# Reading a minibinder interface, mutation by mutation

The starting design is a 92-residue minibinder with three helices. Helices 1 and 3 supply most of its contacts with the target, UPF0235 protein SYO3AOP1_0257 from Hydra vulgaris. All structures here are computer models, and every verdict on binding is a prediction drawn from them, not a measurement.

Target: MSKRSIVKSISSSKTLANVLQKVADKKNEIILQIYAKPGAKRNKVTDISVEFIGIQLAAQPRDGKANDELLSYLSELFNIKKSGICMIRGDTSRIKTIKVSTDKSEDDIRSLLESEINS

Starting design: SEEARRLMRELERTLARLARNPERLDTPELRELLRLARRVMRALRRRQREVEPDPEAGEEEAERRRVAGENIQRSIENVTRLVEGIERALAQ

Co-folded model of the target and the binder:
């Protein structure tokens, strides 16, 4: 068994952390696990842990506008049309599962999120 | 949770580097990778225990802990497959 084959078999196809992962059998879809923090002064990615991507939002926590703010923020951050960002779980919860339809790689999306932590 | 995040990122970056340069893979490198993967596993299981259900938690916190546990469990499954693959490679 070649060294290249071994590395491919143990590292192929996806990020090990579940919070940002490519959808199997769908090349242009990435799933994000987000913990939303409404009521902030500005939108920001606050942290990336093994269980959630933390995002604070400049929207009221109780007016239902936080979901729209989140989708708009991710659209701007990833430079992706809003139609390519879909909340598939968590409409009434701070815990969100977001589907991103994009040609960008997992590494590109991760880098964009990480740069927001450092800004 | 910073320990688990930092170790997982280190593991992911190491795998990406090896995927670009597979000729650098040798038995010492596989053993180092296995050691790192096992450290990641321990950190993930420690974090999993930290987010176990709390009967005193309110509804929103209980949901947060449940989903956190599911996400961590899926990461554990991914790292487990990696560990097993490295162990098979070293057994040759």

Binder M8, L11 and L15 gather around target L16. Along helix 3, binder R64, V67 and A68 lie against target F52, while N71, S75 and N78 form hydrogen bonds with target loops. Each variant is compared with the working design, the best one so far. Mutations are always in the binder, and target residues are labelled as such.

## Variant 1

Problem: What does A68→D/Q92→E, in helix 3 and at the C-terminus, do to binding?

Solution: The variant is predicted to bind far worse, and the model cannot place it reliably. A68 sits against target E51 and F52, where aspartate would plausibly crowd the ring and repel the glutamate. Q92 only grazes target M1, but the two mutations are not tested apart.

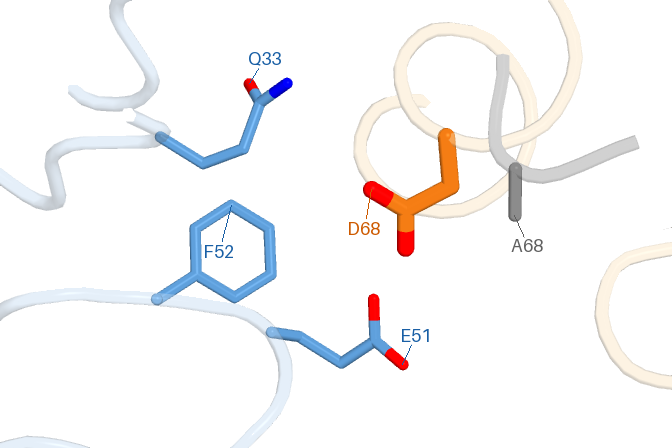
A68→D near target Q33, E51 and F52, with the old side chain gray, the new one orange and target residues blue. Here and below, any dashes link polar atoms that lie close in one sampled model; the description keeps to bonds found in a majority of the models.

## Variant 2

Problem: How does L44→I/N78→L, in helices 2 and 3, fare?

Solution: Predicted affinity is about the same, so the working design stands. I44 largely withdraws from target V50. L78 still leans on target L16 but cannot hydrogen-bond to its backbone. Binder M8 gains contact with target V50 and S75 takes up a bond to target L16, which may compensate.

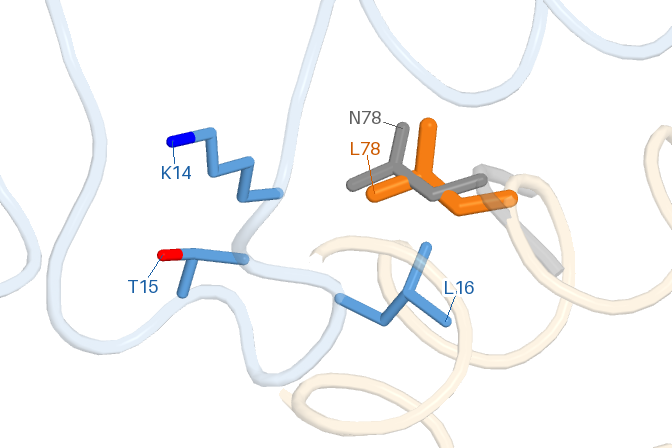
N78→L beside target K14, T15 and L16.

## Variant 3

Problem: Does E63→D, in helix 3, make a difference?

Solution: It is predicted to weaken binding and is dropped. E63 rests against target I95, whereas aspartate, one methylene shorter, hardly reaches it. With the charge unchanged, the cost may come from lost reach or from aspartate's poorer fit to a helix.

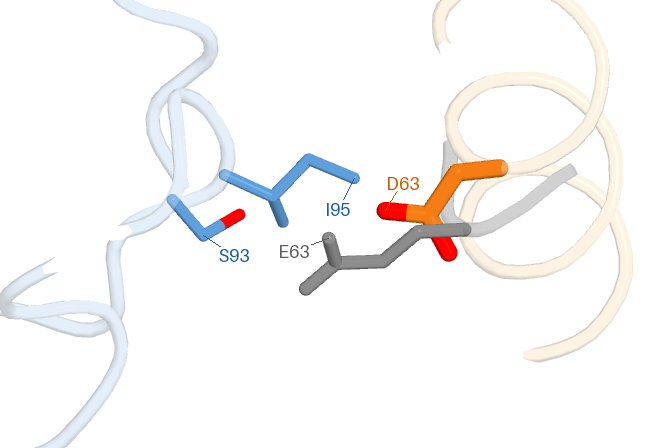
E63→D with target S93 and I95.

## Variant 4

Problem: What follows from R64→I, one residue further along?

Solution: The variant is predicted to bind better and becomes the working design. Arginine lies against target Y35 and F52. Isoleucine keeps both contacts and adds target I95, so a compact hydrocarbon seems to suit this hydrophobic patch better than a long, charged chain. Contacts around target K3 also rearrange.

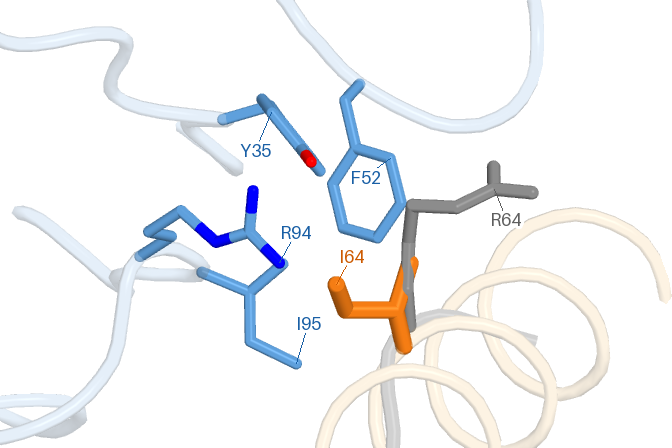
R64→I among target Y35, F52, R94 and I95.

## Variant 5

Problem: How does the design respond to S75→I, midway along helix 3?

Solution: Predicted affinity is far lower, and serine stays. S75 hydrogen-bonds to the backbone of target N18. Isoleucine touches target N18 and V50 but has no hydroxyl, so it probably leaves a backbone group covered and unpaired, and may be too bulky as well.

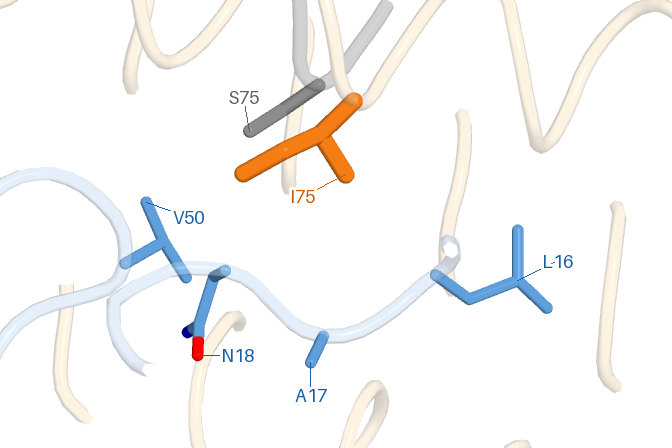
S75→I near target L16, A17, N18 and V50.

## Variant 6

Problem: What happens with I64→L, an exchange of isomers?

Solution: It is predicted to weaken binding greatly, so isoleucine remains. Leucine meets the same target residues, Y35, F52 and I95, while distant contacts with target K3 and S49 disappear. The local contacts do not explain the drop, though the position of the side chain's branch may matter.

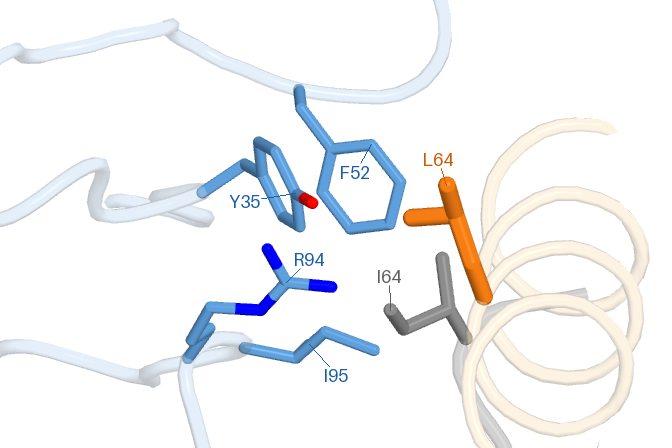
I64→L among target Y35, F52, R94 and I95.

## Variant 7

Problem: What is the effect of N21→I/N71→Q, in a loop and helix 3?

Solution: The pair is predicted to bind worse and is set aside. Position 21 has no lasting target contact either way. N71 hydrogen-bonds to target N18 and the backbone of target E51; glutamine bonds to the N18 backbone instead and loses the E51 bond. Its extra length is the likelier cause, though this is not isolated.

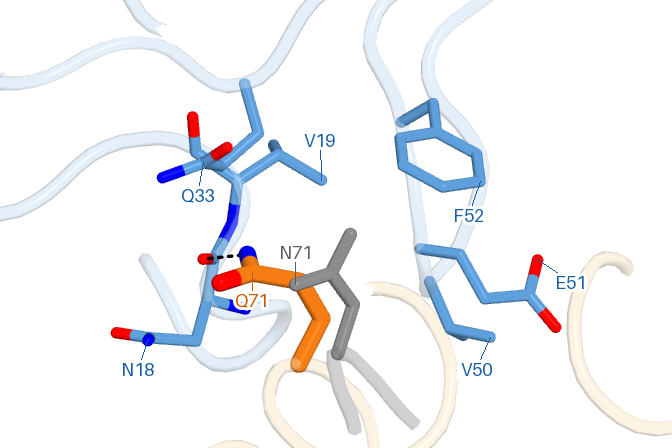
N71→Q with target N18, Q33, E51 and F52.

## Variant 8

Problem: Where does R74→H/L82→M, both in helix 3, leave the design?

Solution: Predicted binding is essentially unchanged, and neither mutation is kept. Histidine gives up arginine's contact with target N18. Methionine reaches target I10, where leucine only brushes target L16. The loss and gain may cancel, or both may be minor.

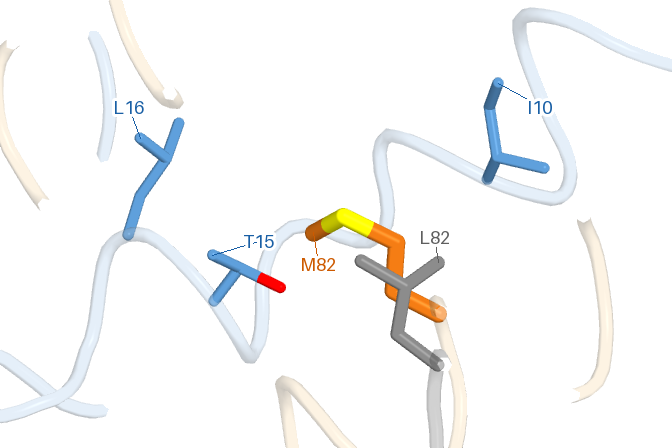
L82→M near target I10, T15 and L16.

## Variant 9

Problem: How does E63→I/I72→S, also in helix 3, turn out?

Solution: The variant is predicted to bind far worse, with no dependable placement on the target, and is discarded. In the working design E63 only skims target I95, while I72 rests against target E51. Serine may leave a gap there, but either mutation could be responsible.

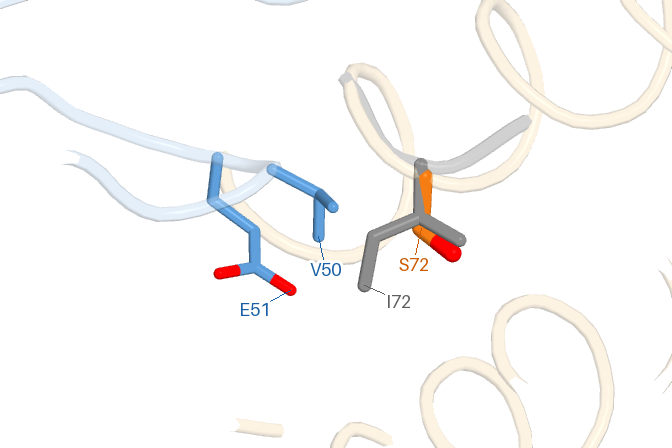
I72→S beside target V50 and E51.

## Variant 10

Problem: What do methionines in helices 1 and 3, R9→M/I64→M, bring?

Solution: Predicted affinity falls steeply, and both are rejected. M9 cannot form arginine's salt bridge with target E114. M64 keeps target F52 and I95 but loses target Y35. Flexible methionine may fill that patch less well than isoleucine, although the blame cannot be divided.

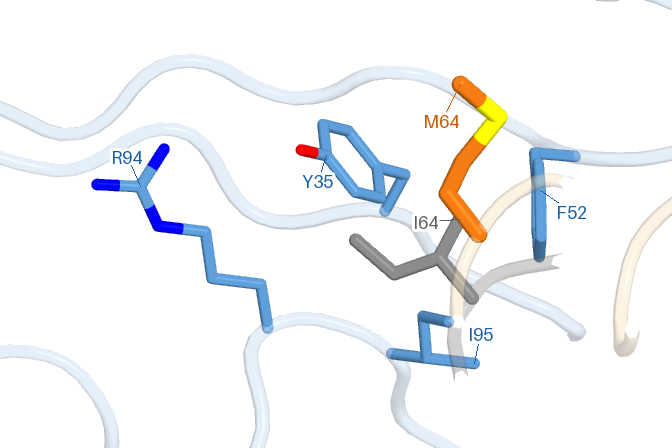
I64→M among target Y35, F52, R94 and I95.

## Variant 11

Problem: What comes of E12→A, in helix 1?

Solution: It is predicted to bind worse, so glutamate stays. E12 hydrogen-bonds to the backbone of target L16 and A17 and forms a salt bridge with target R110. Alanine does neither. Binder S75 and N78 also lose their bonds to the target backbone, suggesting that E12 helps steady this loop.

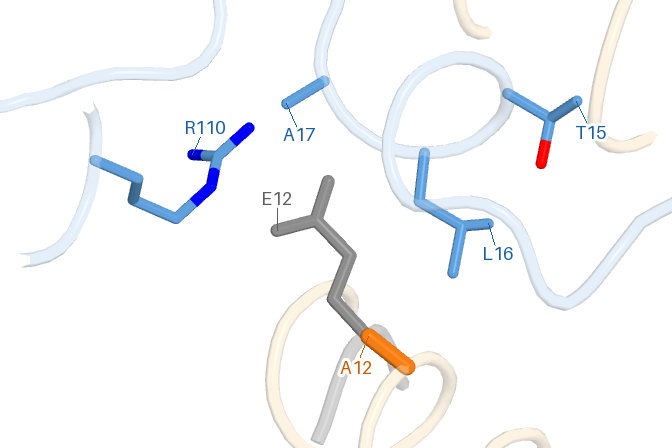
E12→A with target T15, L16, A17 and R110.

## Variant 12

Problem: How does L15→M/R74→Y, in helices 1 and 3, compare?

Solution: The pair is predicted to strengthen binding and enters the working design. M15 keeps leucine's contacts with target I10 and L16 and adds target S13. Where arginine touches only target N18, Y74 spreads over target L16, A17 and N18 and hydrogen-bonds to target Q21. Broader coverage of the loop probably helps, but neither mutation can be credited alone.

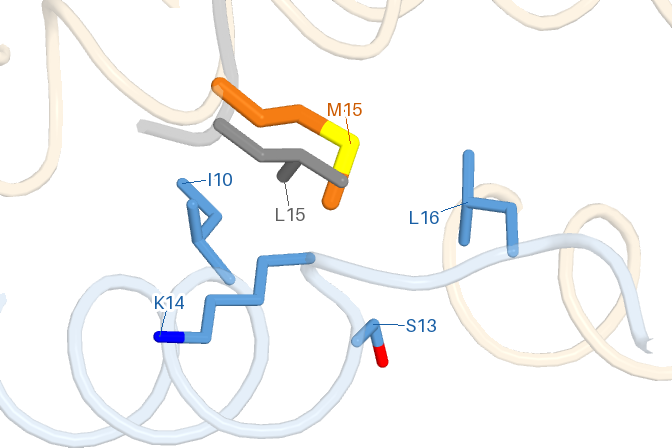
L15→M near target I10, S13, K14 and L16.

## Variant 13

Problem: What does S75→T do in helix 3?

Solution: Predicted affinity is higher, and threonine is carried forward. S75 now hydrogen-bonds to the backbone of target L16; threonine preserves that bond and adds contact with target V50. Isoleucine also reaches that valine in variant 5, so the advantage seems to lie in adding a little bulk while keeping the hydroxyl.

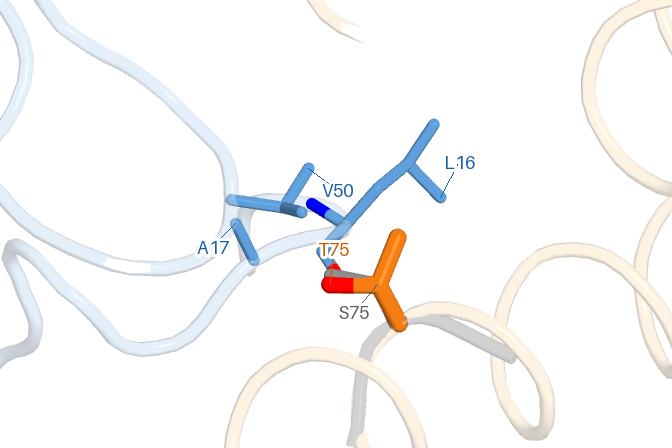
S75→T with target L16, A17 and V50.

## Variant 14

Problem: What is the result of I72→F, a turn earlier in the same helix?

Solution: The variant is predicted to bind much worse and is not kept. Phenylalanine adds target V50 to isoleucine's contact with target E51, but binder R47 no longer lies against that glutamate. The ring may crowd the site, so touching more residues need not mean a better fit.

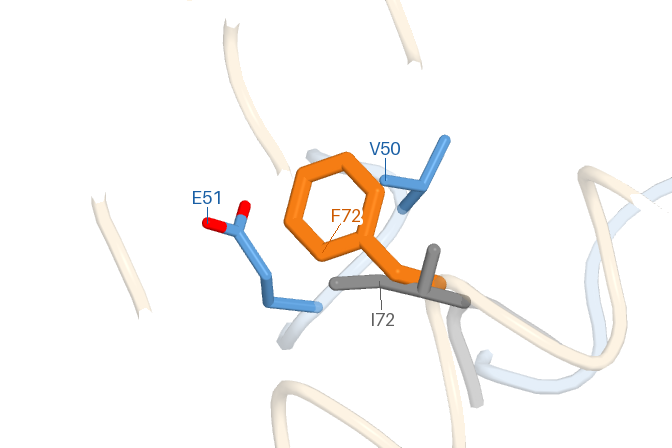
I72→F beside target V50 and E51.

## Variant 15

Problem: How does A19→H/N71→F, in helices 1 and 3, affect binding?

Solution: It is predicted to weaken binding severely, leaving no trustworthy model of the complex, and is dropped. A19 sits against target S11, and N71 bridges target N18 and E51 with hydrogen bonds. Phenylalanine cannot make those bonds, which echoes variant 7, though the larger histidine could also interfere.

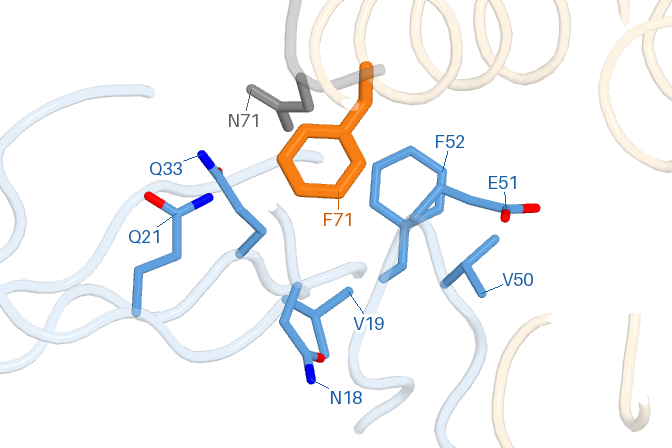
N71→F among target N18, Q33, E51 and F52.

## Variant 16

Problem: What changes with N78→E, in helix 3?

Solution: Predicted affinity holds about level, and asparagine stays. Glutamate remains against target L16 but loses the hydrogen bond to its backbone. Leucine does likewise in variant 2, which suggests that this bond is dispensable.

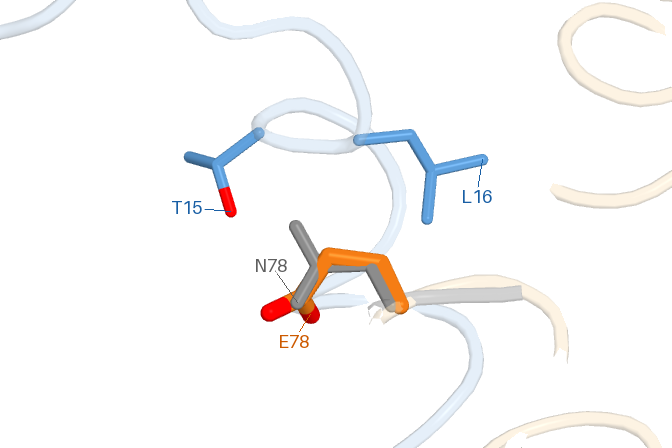
N78→E beside target T15 and L16.

## Variant 17

Problem: What is the outcome of A19→D/A89→K, in helices 1 and 3?

Solution: The variant is predicted to bind about as well and is not adopted. D19 trades alanine's contact with target S11 for hydrogen bonds to target S5 and the backbone of target I6. K89 loses a faint contact with target M1. The target's N-terminal helix seems to accept alternative arrangements.

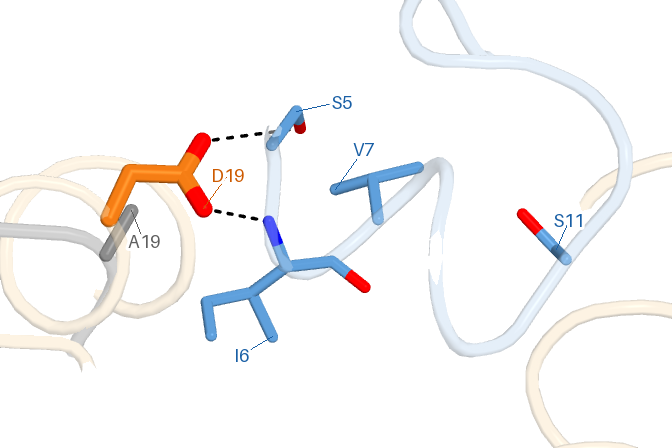
A19→D near target S5, I6, V7 and S11.

## Variant 18

Problem: Does R9→K, in helix 1, alter binding?

Solution: Predicted binding is much the same, so arginine remains. Lysine keeps the charge but not the salt bridge with target E114, which therefore appears to matter little. This points toward I64→M as the trouble in variant 10, without settling it.

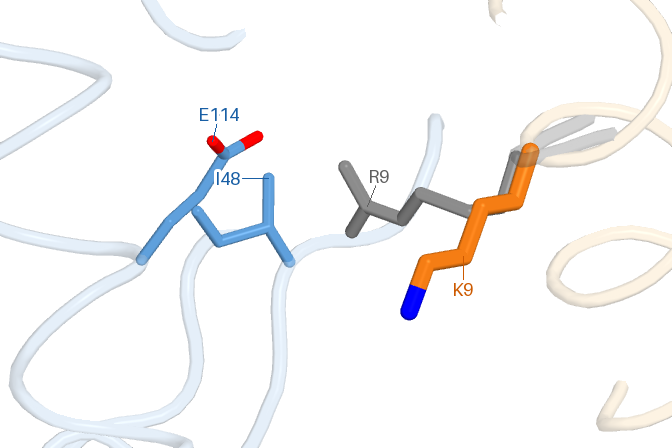
R9→K with target I48 and E114.

## Variant 19

Problem: What about E23→R, a charge reversal in the loop after helix 1?

Solution: Predicted affinity shows no real change, and glutamate is retained. E23 scarcely meets target K3, and arginine finds no stable partner. The position is probably too peripheral for its charge to count.

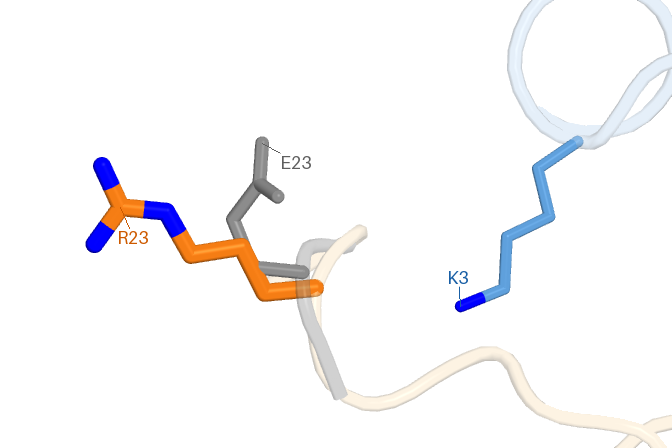
E23→R near target K3.

## What this target wants

The best design overall is variant 13, which carries L15→M/R64→I/R74→Y/S75→T and is predicted to bind far better than the start.

Final design: SEEARRLMRELERTMARLARNPERLDTPELRELLRLARRVMRALRRRQREVEPDPEAGEEEAEIRRVAGENIQYTIENVTRLVEGIERALAQ

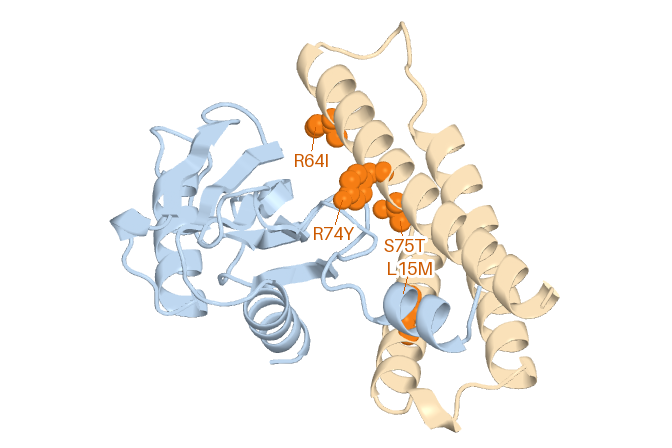
The final complex, with the target pale blue, the binder pale orange and side chains that differ from the start as orange spheres.

The predictions favor a closely fitted helix 3. At binder position 64 they prefer isoleucine against target Y35, F52 and I95, and even leucine is a poor substitute. At 75 they prefer threonine, whose hydroxyl bonds to the target backbone while its methyl can reach target V50. They also favor binder M15 and Y74 as a pair around target L16, along with glutamate at 12 and 63.

Beside target E51, the predictions support keeping a small A68, a hydrogen-bonding N71 and an aliphatic I72, although the evidence for 68 and 71 comes only from paired mutations. Binder positions 9, 23 and 78 appear more forgiving. The changes to avoid are a large hydrophobe at 75, an aromatic ring at 72 and, less certainly, a ring at 71 or an acid at 68.